# Computational notebook: a minibinder against a histidine kinase/HSP90-like ATPase domain

Target, a histidine kinase/HSP90-like ATPase domain-containing protein from Streptosporangiaceae: MTATGDRRWPITSDLAGLRERIQLSATRAGLSGERLDNLLIAANEAAINVLEHGGGSGTVSIWQDDSFLTVDVTDSVGSLKPQDAVRGRPERGASRGFGLWLMSQLCDQLNIHQGPDGSRVRLRMRLHPSGS

Starting binder: MKELSDEEVAELFYEVLKILAPTEDEVDEYLESFRDDPRLMRRFIRVFFRNPREGRREIYEYLRENKSEEERIRILRALE

Folding the sequences together gives this model.
């Protein structure tokens, strides 16, 4: 599959540019206000994790289905395990886990998949909140 | 009620990061990452201030220990 435009792109140190691209797609999907800002913060943390702990390279993609807007952030080295997504706030002096905890506070869902191509952090925002 | 200036937001963001993040290296990393985006800094602060399980008491105690009563009231109202 060939990705072009604003659907999938490589992670670089231009985190402001990453946030702008996500904002465009998320706004088109109907996300706004505090929920949009939560997703931008979470995606920023996921990209930092790739740059600092995931081999320094990876990709970001954004897509939606009927229920969710999804941002997928991948590294090429498989640095994360699914259980990393369920940890609480790390203790003082801990070497990792704060960004993942932050993502879990900001997004409706956080999932990690570890596979042959690396690890993938999946951030999901519900598009049609139940009971709204 | 007076909104916090971008400088006040950046200062408070730094202090909130010192409360929440486990190491000084992570504080510096996050501060640098959001340096040009005081709107997201403000959102970060508000996430934890508005949700008791996410550090609201720690932020309140920082303000009580480090700000005058008048300034603390102004800041708390701006975070509401």
């Amino acid at each position: 599959m060939t990705a072009t435009g604003d659907r999938r792109w490589p992670i670089t140190s231009d985190l402001a540019g990453l946030r702008e691209r996500i904002q465009l797609s998320a706004t088109r999907a109907g996300l706004s206000g505090e929920r949009l800002d939560n997703l931008l913060i979470a995606a920023n943390e996921a990209a930092i994790n790739v740059l600092e702990h995931g081999g320094g390279s990876g990709t970001v993609s954004i897509w939606q289905d009927d229920s969710f807007l999804t941002v997928d952030v991948t590294d090429s080295v498989g640095s994360l395990k699914p259980q990393d997504a369920v940890r609480g706030r790390p203790e003082r002096g801990a070497s990792r886990g704060f960004g993942l905890w932050l993502m879990s506070q900001l997004c409706d869902q956080l999932n990690i998949h570890q596979g042959p191509d690396g690890s993938r952090v999946r951030l999901r925002m519900r598009l049609h909140p139940s009971g709204s | 009620m007076k909104e916090l200036s971008d400088e006040e937001v950046a200062e408070l963001f730094y202090e909130v990061l010192k409360i929440l993040a486990p190491t000084e290296d992570e504080v510096d990393e996050y501060l640098e990452s959001f340096r040009d985006d005081p709107r997201l800094m403000r959102r970060f602060i508000r996430v934890f201030f508005r949700n008791p399980r996410e550090g609201r008491r720690e932020i309140y105690e920082y303000l009580r220990e480090n700000k005058s009563e008048e300034e603390r009231i102004r800041i708390l109202r701006a975070l509401e």

Every structure and every binding outcome in these notes was computed, and none was measured.

## Trial 1: D37M + L40D

Two binder positions changed together. D37, in the loop before helix 3, formed a salt bridge with target R19. L40, early in helix 3, lay against target R19, D37 and I41. With D37M + L40D in place, the binder was predicted to underperform the running best by a wide margin. The model could not place this candidate reliably, so no new contacts could be read. A likely reason is charge: one edit removed R19's acidic partner, and the other put an acid beside I41 and the target's own D37. The starting design remained the running best.

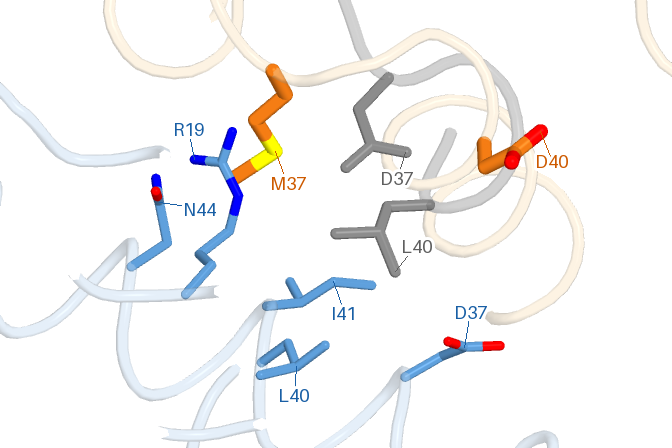
Close-up of D37M and L40D, with old side chains gray, new ones orange and target residues R19, D37, L40, I41 and N44 blue. The close-ups each come from a single predicted structure, whose polar contacts are dashed; the description keeps to bonds found in a majority of the models.

## Trial 2: F44R + R50M

Both edits fell in binder helix 3. F44 sat against target F98 and L102, while R50 formed a salt bridge with target E34. In our computational screen, F44R + R50M was predicted to weaken binding severely. No dependable placement came back. R50M gave up a charge pair and F44R put a charge where an aromatic ring had met hydrophobic residues; either could have contributed, and the pair did not separate them. Neither edit was kept.

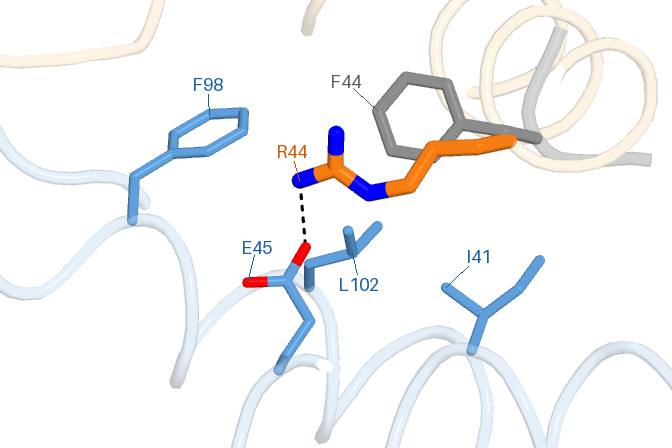
Close-up of F44R, with target residues I41, E45, F98 and L102 drawn.

## Trial 3: Y30F + R43Y

Y30, in binder helix 2, hydrogen-bonded to target E45 and also touched F98. R43, in helix 3, had a salt bridge with target E34, a hydrogen bond to N38, and contact with D37 and I41. Variant Y30F + R43Y, predicted target affinity versus the running best: far lower. The candidate's pose was too uncertain to interpret. R43Y removed a positive charge from an acidic patch, which probably hurt, though the lost Y30 hydroxyl may have mattered too. The starting design stood.

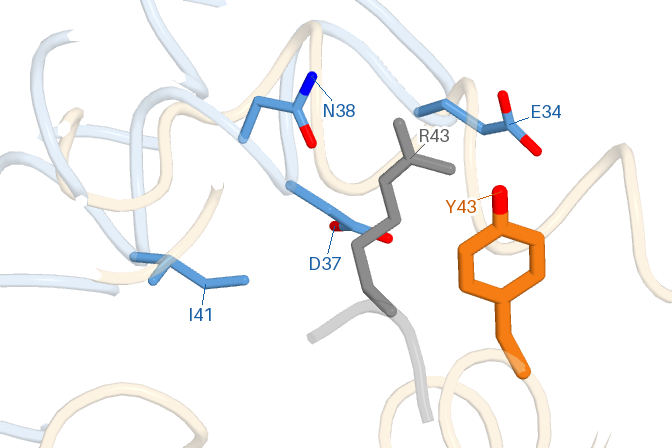
Close-up of R43Y, the variant laid onto the earlier design's pose, with target residues E34, D37, N38 and I41 drawn.

## Trial 4: E26M + F44L

E26, in binder helix 2, made only slight contact with target F98. F44 again rested on F98 and L102. E26M + F44L appeared, by prediction, to impair binding to the target strongly. The new contacts could not be resolved. F44L kept a hydrophobic side chain and E26 had touched little, so the known contacts did not explain so large a drop. Both edits were dropped.

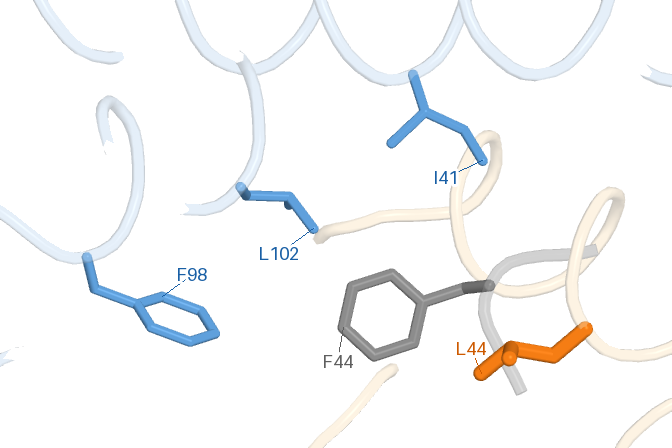
Close-up of F44L, the variant laid onto the earlier design's pose, with target residues I41, F98 and L102 drawn.

## Trial 5: P22L

P22, in the loop between binder helices 1 and 2, shared a backbone-to-backbone hydrogen bond with target G93 and touched A94 and F98. With P22L in place, the binder was predicted to fall far short of the running best. Its position on the target was left unsettled. Leucine is hydrophobic too, so lost greasiness is a poor explanation; proline's rigidity may have helped hold the loop in shape. P22 stayed.

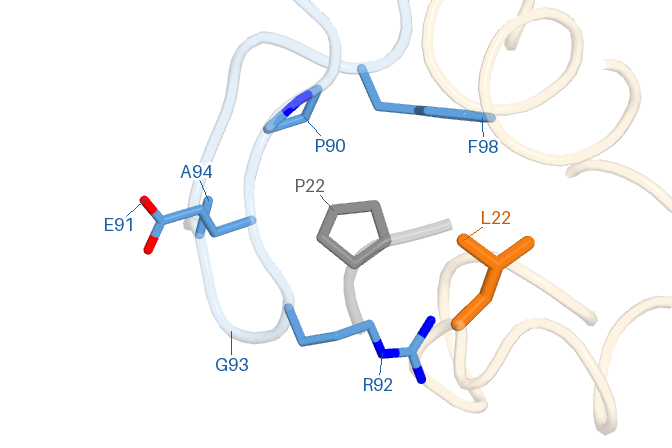
Close-up of P22L, the variant laid onto the earlier design's pose, with target residues P90, E91, R92, G93, A94 and F98 drawn.

## Trial 6: P52A

P52, in the loop after binder helix 3, had no steady contact with the target. In our computational screen, P52A was predicted to leave binding essentially unchanged. The new A52 met target W101, and binder N51 reached Q105. Against that, F48 lost its contacts with W101 and L102, and R50 lost its salt bridge with E34. These gains and losses may have roughly cancelled. The edit was not carried forward.

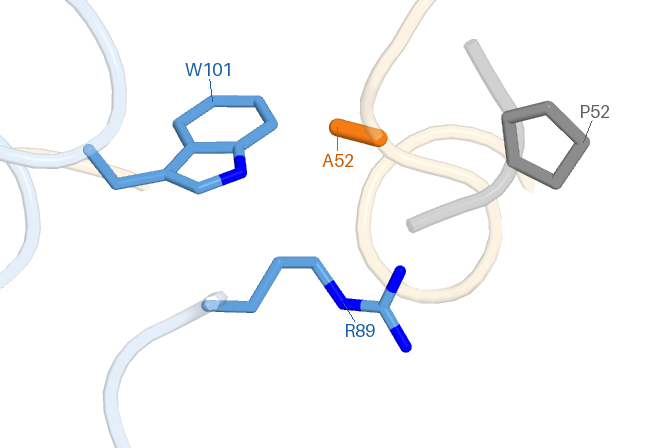
Close-up of P52A, the old binder laid onto the new pose, with target residues R89 and W101 drawn.

## Trial 7: F44W

This candidate changed F44 alone, still seated against target F98 and L102. Variant F44W, predicted target affinity versus the running best: similar. W44 kept both neighbors and added contact with I41 and a hydrogen bond to E45, while P22 lost its touch on A94. One large aromatic had replaced another, which may be why little changed. The starting design was retained.

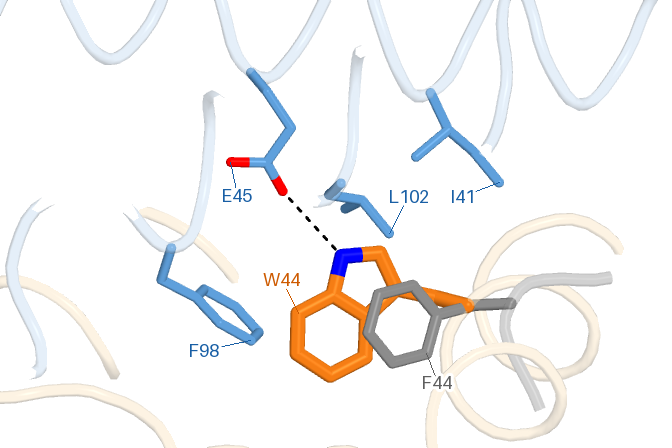
Close-up of F44W, with target residues I41, E45, F98 and L102 drawn.

## Trial 8: E29Q + E58W

E29, in binder helix 2, touched target I48 but sat near E52, a like charge. E58, in helix 4, formed a salt bridge with target R89. E29Q + E58W appeared, by prediction, to impair binding to the target badly. No trustworthy interface emerged. E58W cost an acid facing a basic residue, a plausible source of harm, but the two edits were not tested apart. Neither was kept.

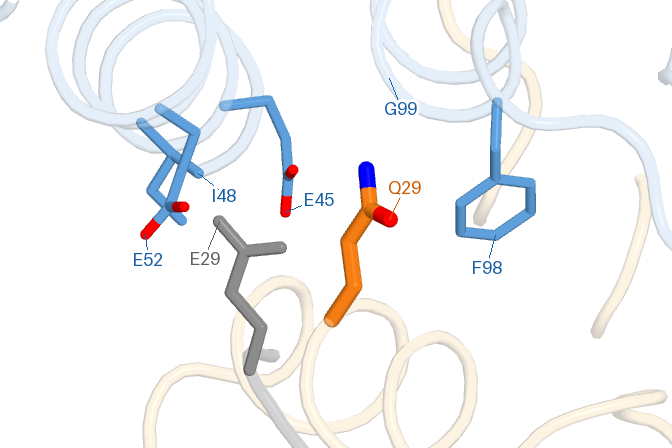
Close-up of E29Q, the variant laid onto the earlier design's pose, with target residues E45, I48, E52, F98 and G99 drawn.

## Trial 9: E29A + F48I

E29 was edited again, now alongside F48, a helix 3 residue lying against target W101 and L102. With E29A + F48I in place, the binder was predicted to match the running best. A29 had only faint contact with I48 and E52, and I48 on the binder kept W101 but lost L102. Elsewhere, binder L20 met R89 and S33 met L15. Easing the E29–E52 repulsion may have offset the smaller contacts. The starting design held its place.

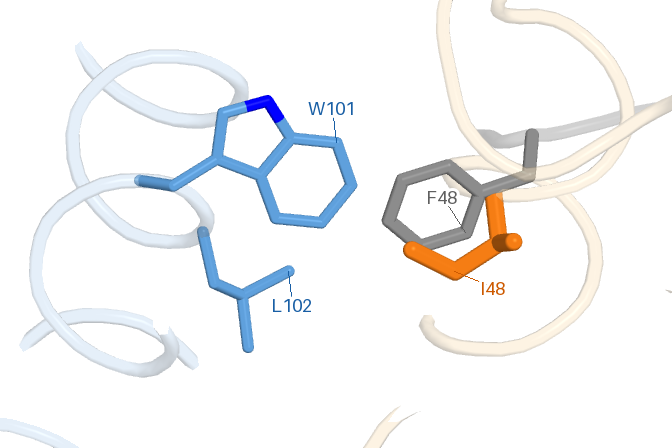
Close-up of F48I, with target residues W101 and L102 drawn.

## Trial 10: E29M + F44R

E29, close to target I48 and E52, and F44, against F98 and L102, changed together. In our computational screen, E29M + F44R was predicted to leave binding about the same. M29 met I48, L51 and E52. R44 lost F98 but kept L102, touched I41 and formed a salt bridge with E45. That new charge pair may have compensated for the missing aromatic contact. Neither edit moved forward.

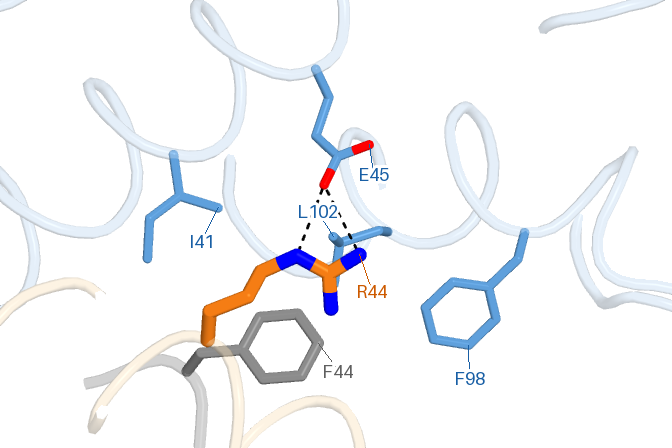
Close-up of F44R, with target residues I41, E45, F98 and L102 drawn.

## Trial 11: I19W

I19, near the end of binder helix 1, had only marginal contact with target R92. Variant I19W, predicted target affinity versus the running best: far lower. The computed pose was not reliable enough to show what W19 touched. The old contacts did not account for the drop; tryptophan's greater bulk is one possible cause. I19 was kept.

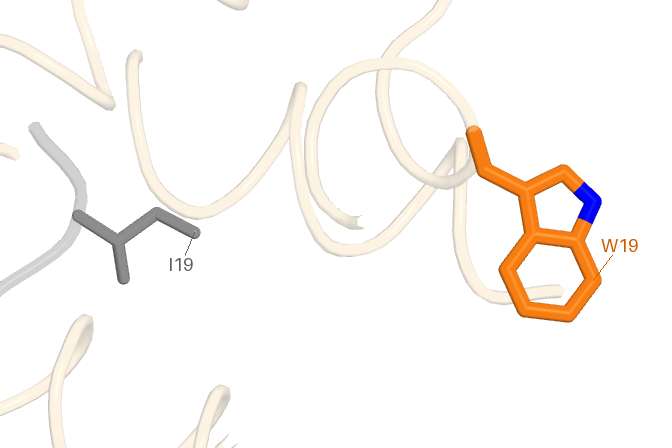
Close-up of I19W, the variant laid onto the earlier design's pose, with no target residue close enough to be drawn.

## Trial 12: D37E + F44V

The binder's D37 held its salt bridge with target R19, and F44 its contacts with F98 and L102. D37E + F44V appeared, by prediction, to improve binding to the target. E37 preserved the salt bridge, as its matching charge would allow, while V44 touched I41 instead of F98 and L102. Several contacts around P22, L40 and R43 were also lost, so the contact changes did not explain the gain, nor which edit drove it. Both edits were carried forward in a new running best.

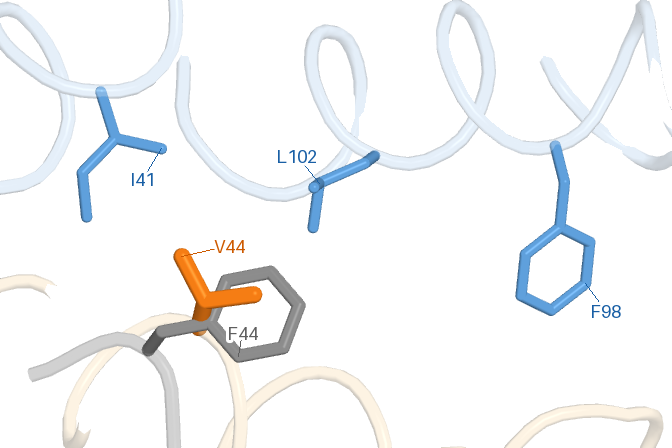
Close-up of F44V, with target residues I41, F98 and L102 drawn.

## Trial 13: L20F + R43L

Working from the D37E + F44V design, this candidate changed L20, which rested on target F98 from the end of helix 1, and R43, which held E34 by a salt bridge, N38 by a hydrogen bond, and I41 by contact. With L20F + R43L in place, the binder was predicted to do far worse than the running best. Its docking remained ambiguous. Losing the positive charge opposite E34 probably contributed, but L20F could not be cleared. The running best was unchanged.

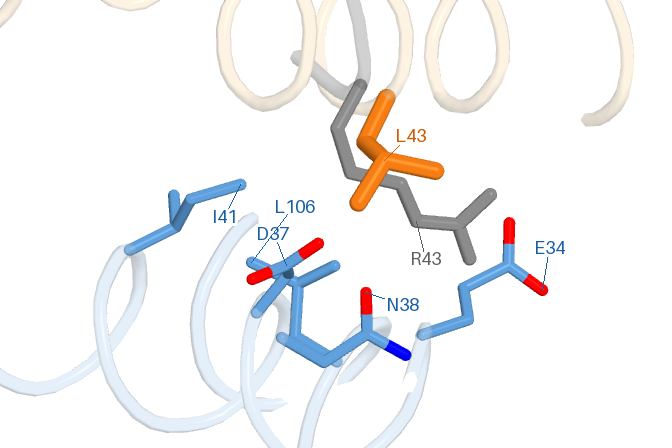
Close-up of R43L, with target residues E34, D37, N38, I41 and L106 drawn.

## Trial 14: Y30R

Y30 hydrogen-bonded to target E45 and touched I48. In our computational screen, Y30R was predicted to strengthen binding. R30 formed a salt bridge with E45 and lay against I48 and F98. S33 gained a hydrogen bond to R19, while F48 lost F98. Placing a positive charge beside acidic E45 is the likely benefit. Y30R joined D37E and F44V in the running best.

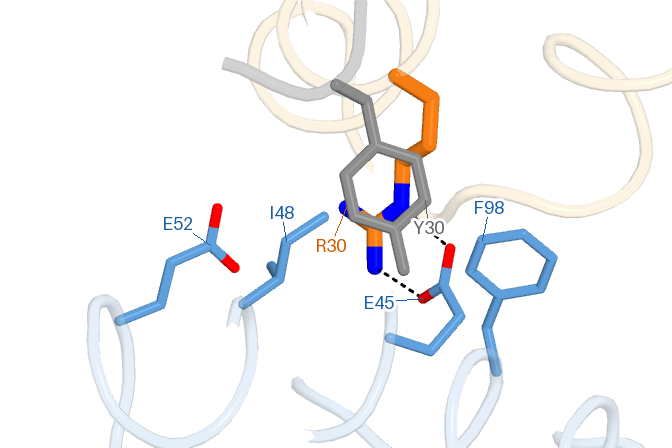
Close-up of Y30R, with target residues E45, I48, E52 and F98 drawn.

## Trial 15: E26Q + P52A

E26 now sat near target E52, a like charge, and P52 still lacked a steady contact. Variant E26Q + P52A, predicted target affinity versus the running best: higher. Q26 brushed E52 and H53, A52 met W101, and N51 hydrogen-bonded to Q105. Removing a negative charge near E52 may have helped, but E26Q was never tried alone. Both edits were carried forward.

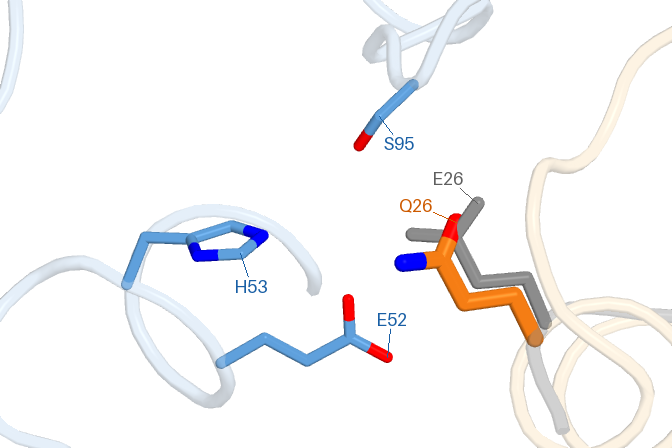
Close-up of E26Q, with target residues E52, H53 and S95 drawn.

## Trial 16: F34H

F34, in binder helix 2, lay against target R19, I41 and N44. F34H appeared, by prediction, to impair binding to the target severely. H34 touched only N44. E58 gained a salt bridge with R92, which evidently did not make up the loss. Swapping a large hydrophobic ring for a smaller, more polar one probably cost the contact with I41. F34 stayed.

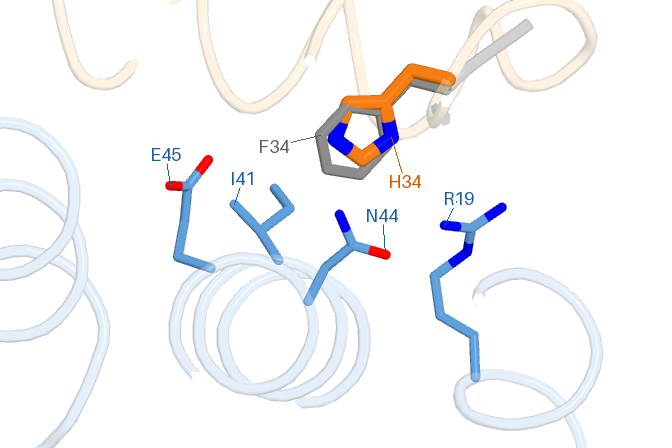
Close-up of F34H, with target residues R19, I41, N44 and E45 drawn.

## The final design

The overall best was the E26Q + P52A candidate, which also carried Y30R, D37E and F44V. It was predicted to bind far better than the starting design.

Final binder: MKELSDEEVAELFYEVLKILAPTEDQVDERLESFRDEPRLMRRVIRVFFRNAREGRREIYEYLRENKSEEERIRILRALE

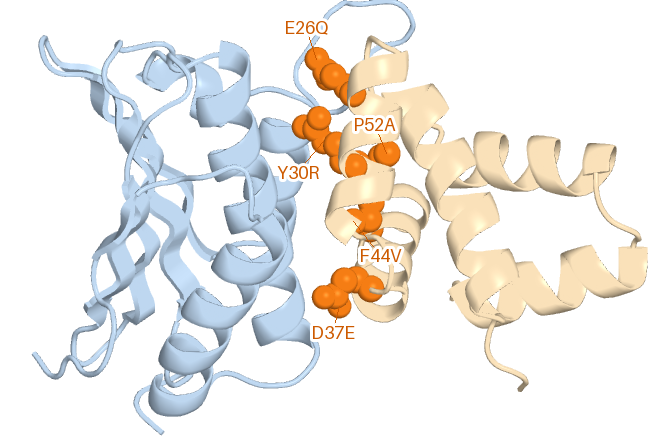
The whole final complex, with the target pale blue, the binder pale orange and the side chains that differ from the start shown as orange spheres.

## What this target wants from a binder

The predictions favor matching the target's charges. Its acidic residues E34, E45 and E52 call for basic side chains: arginine at binder position 30 helped on its own, and both replacements of R43 failed, though each had a companion edit. Target R19 calls for an acid at position 37, where glutamate kept the salt bridge.

Between these charges, the target's I41, F98, W101 and L102 favor hydrophobic contacts. F34 looks essential, since histidine there was costly by itself. Position 44 is more forgiving: tryptophan alone matched phenylalanine, while arginine and valine each appeared in candidates that held level or improved, always with a partner edit. A small alanine at position 52 suits W101, although alone it brought no gain.

The predictions advise against leucine at P22 and tryptophan at I19. They also give reason for caution about losing the acid at E58 or the base at R50, but those edits were never isolated.